# Side-chain swaps in a minibinder against a DUF306 domain-containing protein

The target is a DUF306 domain-containing protein from Rhodobacterales.

Target sequence: MRLSLLSFAALAACVTPALSNDITGIDWHLVGLEGQQVAWEASLRLDGDKVTGMAPCNRFFGTNTAALPDVSFGAIGATKMACPDLAAESVFFEAMQAMQRSELDQGHLFLIGPEGRIMEFAETPDAPCLSCLARQ

Starting binder sequence: QNMSLYEIMLENFEYMKEQGEELNLYDKKTGKPAATVSIEEFEEFLKKVKGLSDEEVKKEFYDFYDEKT

Predicted starting complex, target first:
């Protein structure tokens, strides 16, 4: 009688690709970047192939040149206001433009880039960073 | 509800005019400002794309972006 020890059923977390209707029309507030909380504020909103939002200093617009759940945020235009968080604005835009896929998990939007790069968004700015917790 | 790409850009243009600010275009790799577009330059672009579909506006904006950066 051979005992099969494959009782290890890994319950993969239910991560679903982000579908257009599930993530559009929502103001997504950044709560984590590369698994760490940030000291600045940013948000984005997706409407079809359009992206808009508030970077740390400036309102911005751009387009998604890929079909959801894939993302490719192309050329970004934004107002030219200076503020204390301007360096963070470049960090936000660089990360955004590196993202390649979107996933919705536990009500949070995850943008996924190469080499495990990740941006995590929530519907409210004070929500916990779930990817931050997973790193611990 | 679902704004066209032209309408989104027009809304940003009106905000630029209200604030007296220019538009920055951002480098695709570094996320830093790569070019600055005057109110007059962006107004000219908007006139060119008025009435076009989102796909046409997107193409024209990428051409504009590439020309300026």

All structures and binding effects here are computed predictions, not measurements.

## Leu25 to Gln and Tyr65 to Phe

Swapping Leu25 to Gln and Tyr65 to Phe sharply lowers predicted affinity against the reference, the best design so far and here the starting binder. Binder Leu25 grazes target Ile76 and Gly77, while binder Tyr65 rests on target Ala75. The variant has no reliable modelled placement, so neither swap can be singled out, and both are dropped.

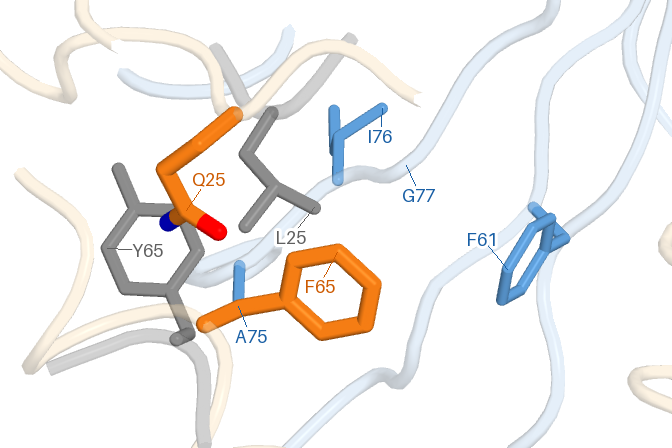
Leu25 to Gln and Tyr65 to Phe, with old side chains gray, new ones orange and target Phe61, Ala75, Ile76 and Gly77 blue. Each close-up shows one of several predicted models, with close polar atoms joined by dashes; the discussion ignores those that don't recur across predictions.

## Ser4 to Ile

Ser4 to Ile is predicted to weaken binding greatly and is not kept. The serine, just before the binder's first helix, only brushes target Lys50. The new contacts are uncertain, but there may be little room for a larger residue.

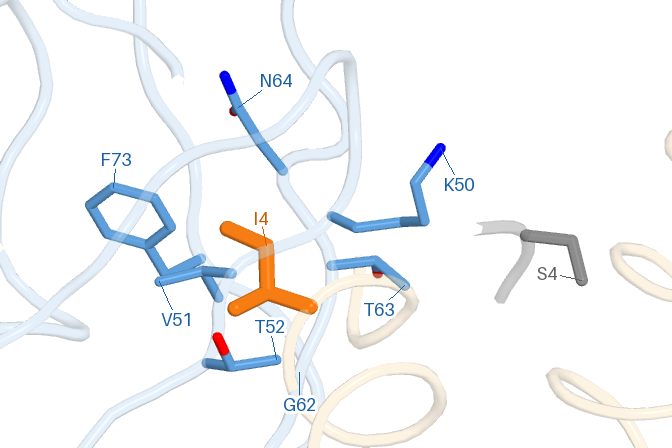
Ser4 to Ile, overlaid on the reference pose near target Lys50, Thr52 and Thr63.

## Met9 to Val

With Met9 to Val, predicted affinity is much lower, and the reference stands. Methionine reaches from the binder's first helix to target Phe61. Valine is shorter and less suited to helices, either of which could matter, though no dependable complex emerges.

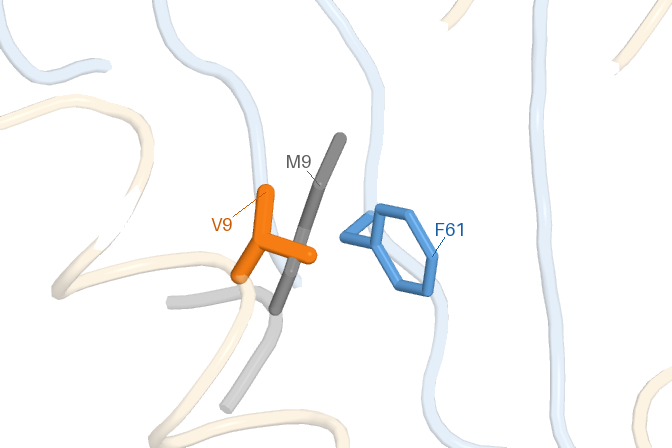
Met9 to Val beside target Phe61.

## Glu22 to Ile and Thr30 to His

Predicted affinity decreases steeply with Glu22 to Ile and Thr30 to His, so neither stays. Binder Glu22 makes a backbone hydrogen bond and a salt bridge with target Lys80; binder Thr30 skims target Ser90 and Glu94. A hydrophobic residue may suit the lysine poorly, but the variant's placement is unresolved.

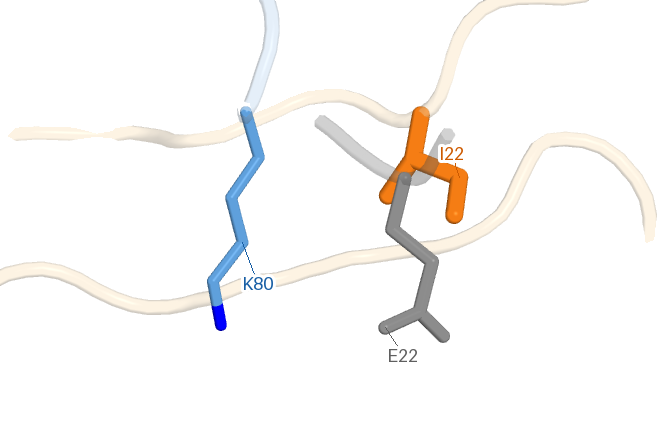
Glu22 to Ile beside target Lys80.

## Leu23 to Val and Lys58 to Leu

Leu23 to Val with Lys58 to Leu gives far lower predicted affinity and is set aside. Binder Leu23 lies against target Phe61, Gly77 and Ala78, and binder Lys58 pairs with target Asp49. Valine may fall short of the surface leucine covers, although there is no trustworthy pose to check.

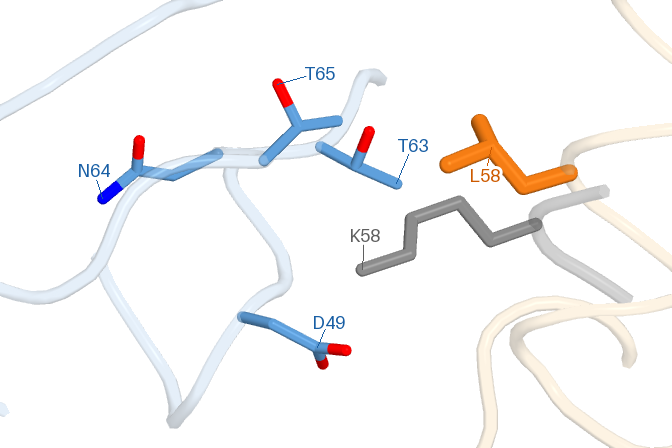
Lys58 to Leu near target Asp49 and Thr63.

## Ile8 to Asp and Thr36 to Gln

Ile8 to Asp and Thr36 to Gln are together predicted to weaken binding, leaving the reference unchanged. Binder Ile8 sits against target Lys50 and Thr52, and binder Thr36 against target Lys80. The new arrangement is unclear; partly burying aspartate's charge is one possible cost.

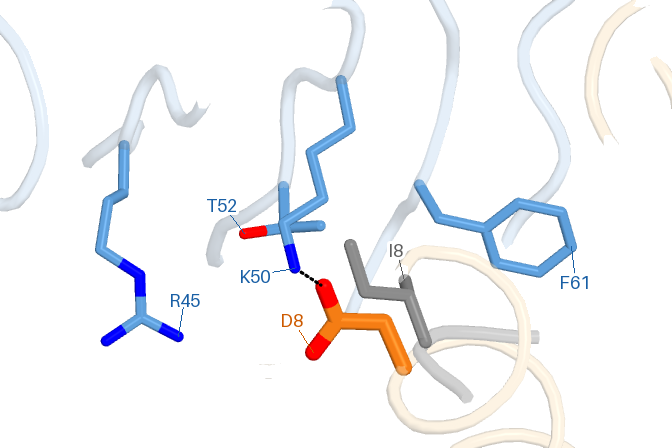
Ile8 to Asp near target Lys50, Thr52 and Phe61.

## Asn24 to Tyr and Gly31 to Lys

A large decrease in predicted affinity follows Asn24 to Tyr and Gly31 to Lys. Both original residues hydrogen-bond through their backbones, binder Asn24 to target Ala78 and binder Gly31 to target Ser90. Added bulk could disturb either bond, but the variant cannot be placed reliably and is dropped.

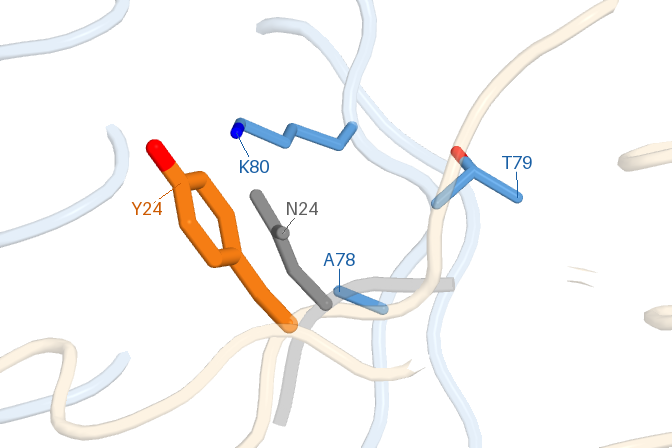
Asn24 to Tyr near target Ala78, Thr79 and Lys80.

## Glu22 to Trp and Lys29 to Asn

Glu22 to Trp plus Lys29 to Asn is predicted to weaken binding substantially, and the reference holds. Binder Lys29 only grazes target Glu94 and Gln97. Suspicion therefore falls on the large hydrophobic ring replacing glutamate beside target Lys80, though its contacts are unknown.

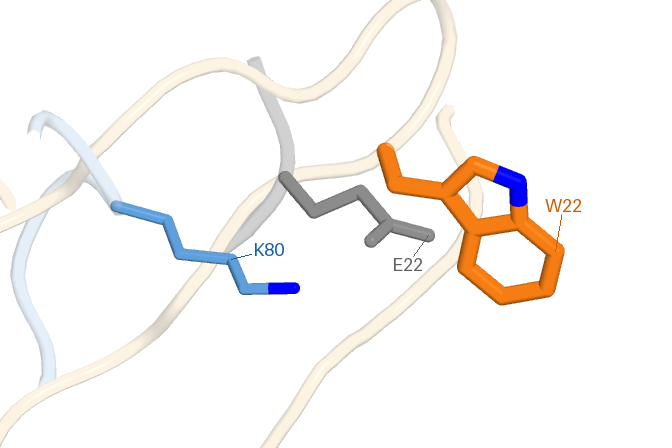
Glu22 to Trp, overlaid on the reference pose beside target Lys80.

## Met16 to Asn and Lys28 to Asn

Predicted affinity is far lower with Met16 to Asn and Lys28 to Asn, and both are discarded. Binder Met16 lightly touches target Thr79, and binder Lys28 leans on target Ala75. Both swaps shorten long side chains, but without a credible pose the contacts leave the loss unexplained.

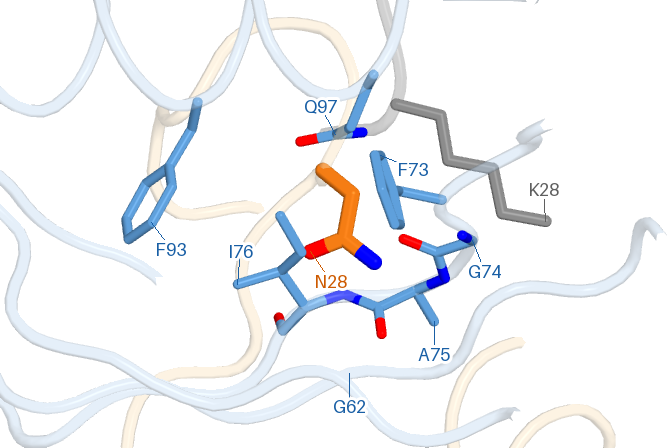
Lys28 to Asn, overlaid on the reference pose near target Ala75, Ile76 and Gln97.

## Glu22 to Asp and Asn24 to Gly

Combining Glu22 to Asp with Asn24 to Gly decreases predicted affinity sharply, so the reference remains. These binder positions pair with the backbone of target Lys80 and Ala78, respectively. Glycine may loosen the binder's first strand and forfeit asparagine's packing against that lysine, though the new geometry is uncertain.

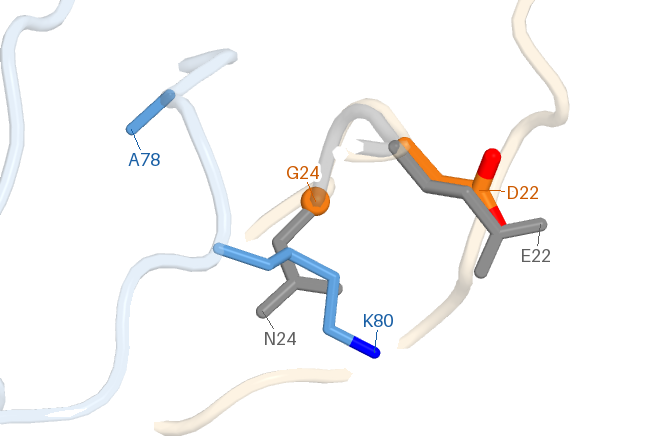
Glu22 to Asp and Asn24 to Gly near target Ala78 and Lys80.

## Pro33 to Thr and Phe61 to Leu

The binder swaps Pro33 to Thr and Phe61 to Leu lower predicted affinity and are not retained. The proline brushes target Ser90, while the binder's phenylalanine meets target Phe61 and Ala75. Lost aromatic packing or a looser loop could be responsible; no firm pose distinguishes them.

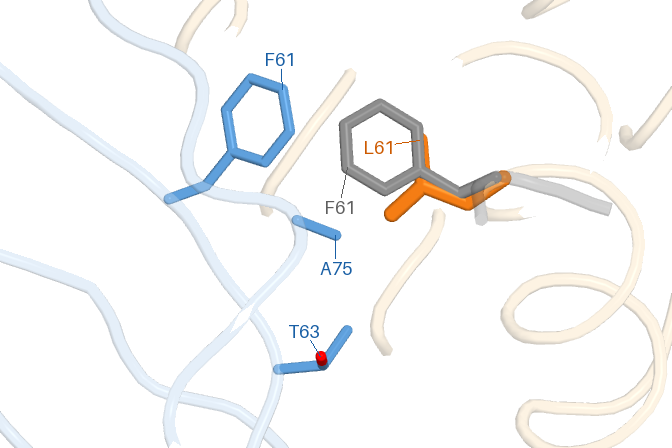
Binder Phe61 to Leu near target Phe61, Thr63 and Ala75.

## Ser4 to Tyr and Thr36 to Trp

Ser4 to Tyr and Thr36 to Trp are predicted to weaken binding greatly, and neither is kept. Large rings replace small binder residues beside target Lys50 and Lys80, respectively. The placement is doubtful, but crowding at position 4 would also fit the isoleucine result.

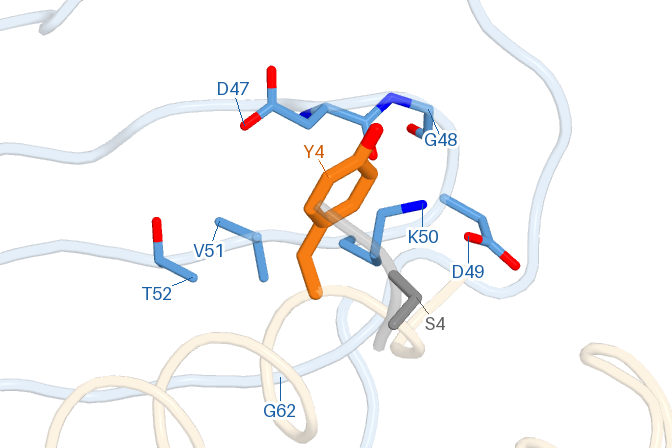
Ser4 to Tyr, overlaid on the reference pose near target Asp47, Asp49 and Lys50.

## Gly31 to Lys

On its own, Gly31 to Lys makes predicted affinity much lower, so glycine stays. No convincing complex is modelled. Glycine may permit a binder loop shape that presents the backbone to target Ser90. This swap could also account for the earlier loss alongside Asn24 to Tyr.

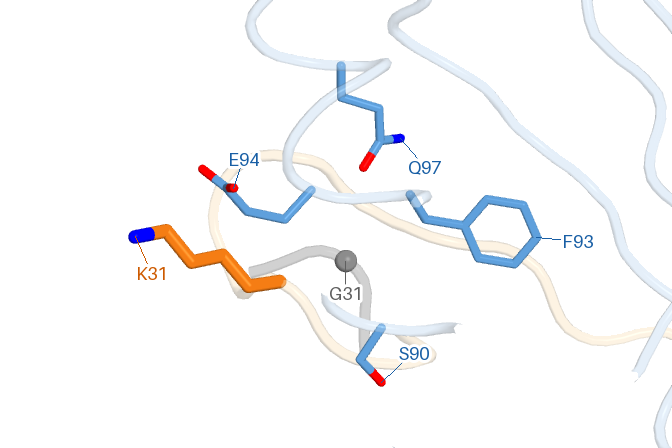
Gly31 to Lys near target Ser90, Phe93, Glu94 and Gln97.

## Lys58 to Ser

Lys58 to Ser leaves predicted affinity about the same and is not adopted. In the binder's third helix, lysine forms a salt bridge with target Asp49 and touches target Thr63; serine scarcely reaches either. The bridge seems dispensable, although a new backbone hydrogen bond from binder Met3 to target Lys50 may offset this and some packing lost elsewhere.

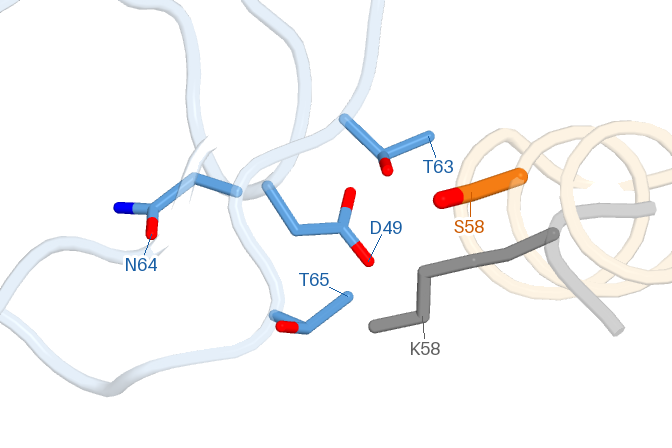
Lys58 to Ser near target Asp49 and Thr63.

## Asn24 to Ser and Gly31 to Ser

With Asn24 to Ser and Gly31 to Ser, predicted affinity decreases heavily, and the starting binder remains the reference. Whether the backbone bonds to target Ala78 and Ser90 survive is unknown. The result fits a need for glycine in the binder loop, though the strand swap may contribute.

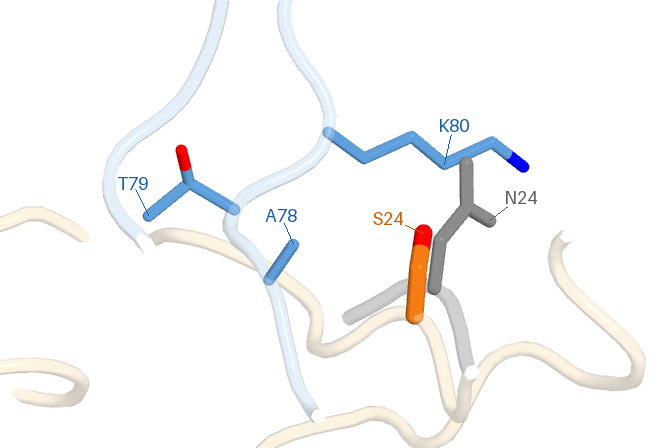
Asn24 to Ser near target Ala78, Thr79 and Lys80.

## Glu21 to Ile and Glu22 to Asp

Glu21 to Ile with Glu22 to Asp is predicted to strengthen binding greatly, and this variant becomes the reference. Where binder Glu21 touches target Met81, isoleucine covers both Met81 and Thr79. Binder Asp22 keeps the backbone bond to target Lys80 without the salt bridge, and binder Thr36 gains a hydrogen bond to that lysine.

Elsewhere, binder Ile8 reaches target Phe61, while a few contacts lapse, including the bond from binder Gly31 to target Ser90. Better nonpolar packing at position 21 is a plausible source of the gain, but neither swap is tested alone.

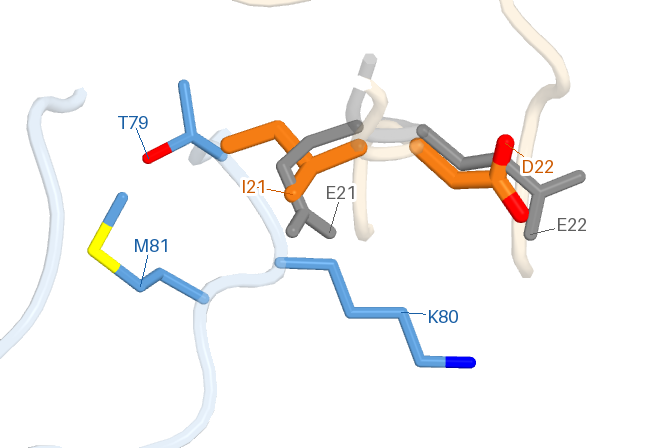
Glu21 to Ile and Glu22 to Asp near target Thr79, Lys80 and Met81.

## Asn12 to His and Lys58 to Ile

Predicted affinity increases when Asn12 to His and Lys58 to Ile are added, and both carry forward. Binder Asn12 meets only target Phe61, whereas the histidine ring also reaches target Arg59 and Phe60. Binder Ile58 trades the salt bridge for packing against target Asp49, still touching Thr63, and the bond to target Ser90 returns. Broader packing may explain the increase, with each swap's share unknown.

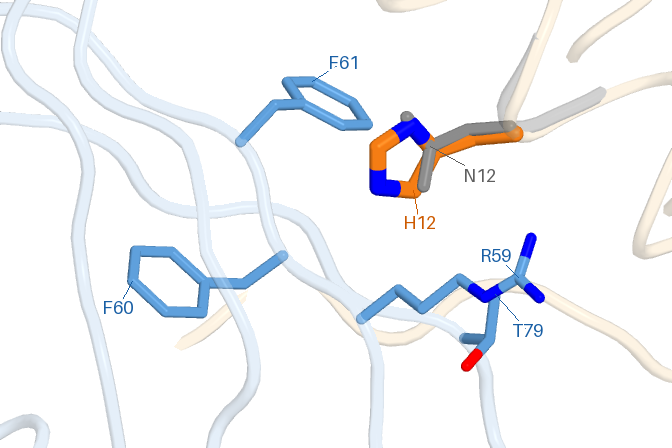
Asn12 to His near target Arg59, Phe60 and Phe61.

## Tyr26 to Ile

Tyr26 to Ile gives higher predicted affinity than the updated reference and is kept. From the binder's first strand, both residues bond to the backbone of target Ile76 and lie against target Ile76, Ala78 and Phe93, so these contacts alone do not explain the gain.

Isoleucine's preference for strands may steady the pairing. Nearby, binder Leu23 regains target Gly77, and binder Lys28 exchanges contact with target Ala75 for a backbone hydrogen bond to target Gln97.

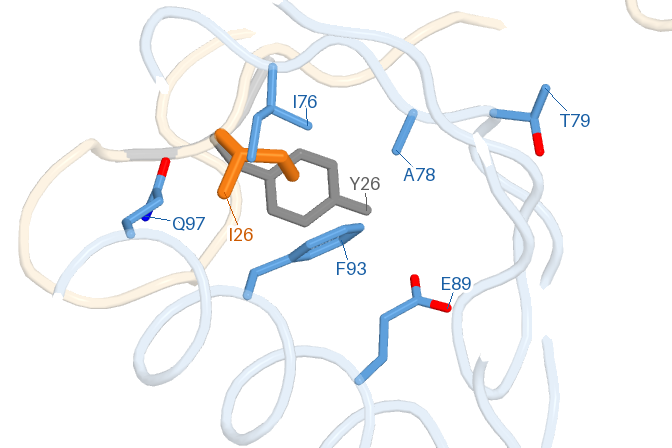
Tyr26 to Ile near target Ile76, Ala78 and Phe93.

## The combined swaps

The best design overall carries Asn12 to His, Glu21 to Ile, Glu22 to Asp, Tyr26 to Ile and Lys58 to Ile. Its predicted affinity is far higher than the starting binder's, and its interface is modelled with confidence.

Final binder sequence: QNMSLYEIMLEHFEYMKEQGIDLNLIDKKTGKPAATVSIEEFEEFLKKVKGLSDEEVIKEFYDFYDEKT

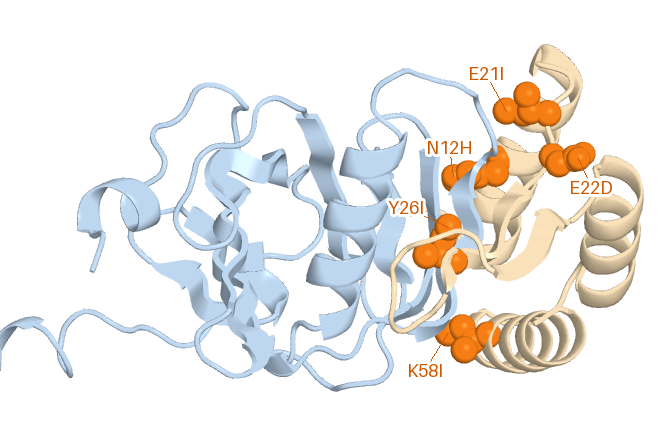
The final complex, with the target pale blue, the binder pale orange and side chains that differ from the start as orange spheres.

The predictions favor a binder whose backbone at positions 22, 24 and 26 pairs with target Lys80, Ala78 and Ile76. Around that pairing they favor aliphatic side chains: binder Ile21 against target Thr79 and Met81, binder Leu23 against target Phe61, and binder Ile26 against target Phe93. Target Phe61 also gathers the binder's hydrophobic or aromatic Ile8, Met9, His12, Phe42 and Phe61. Salt bridges from binder positions 22 and 58 appear optional.

The clearest swaps to avoid, each predicted to weaken binding on its own, are Ser4 to Ile, Met9 to Val and Gly31 to Lys, which argues for a small residue at 4, a long nonpolar one at 9 and glycine at 31. Less firmly, because the evidence comes from paired swaps, the predictions favor keeping binder Asn24 and avoiding hydrophobic residues at 22, charge at 8 and extra bulk at 36.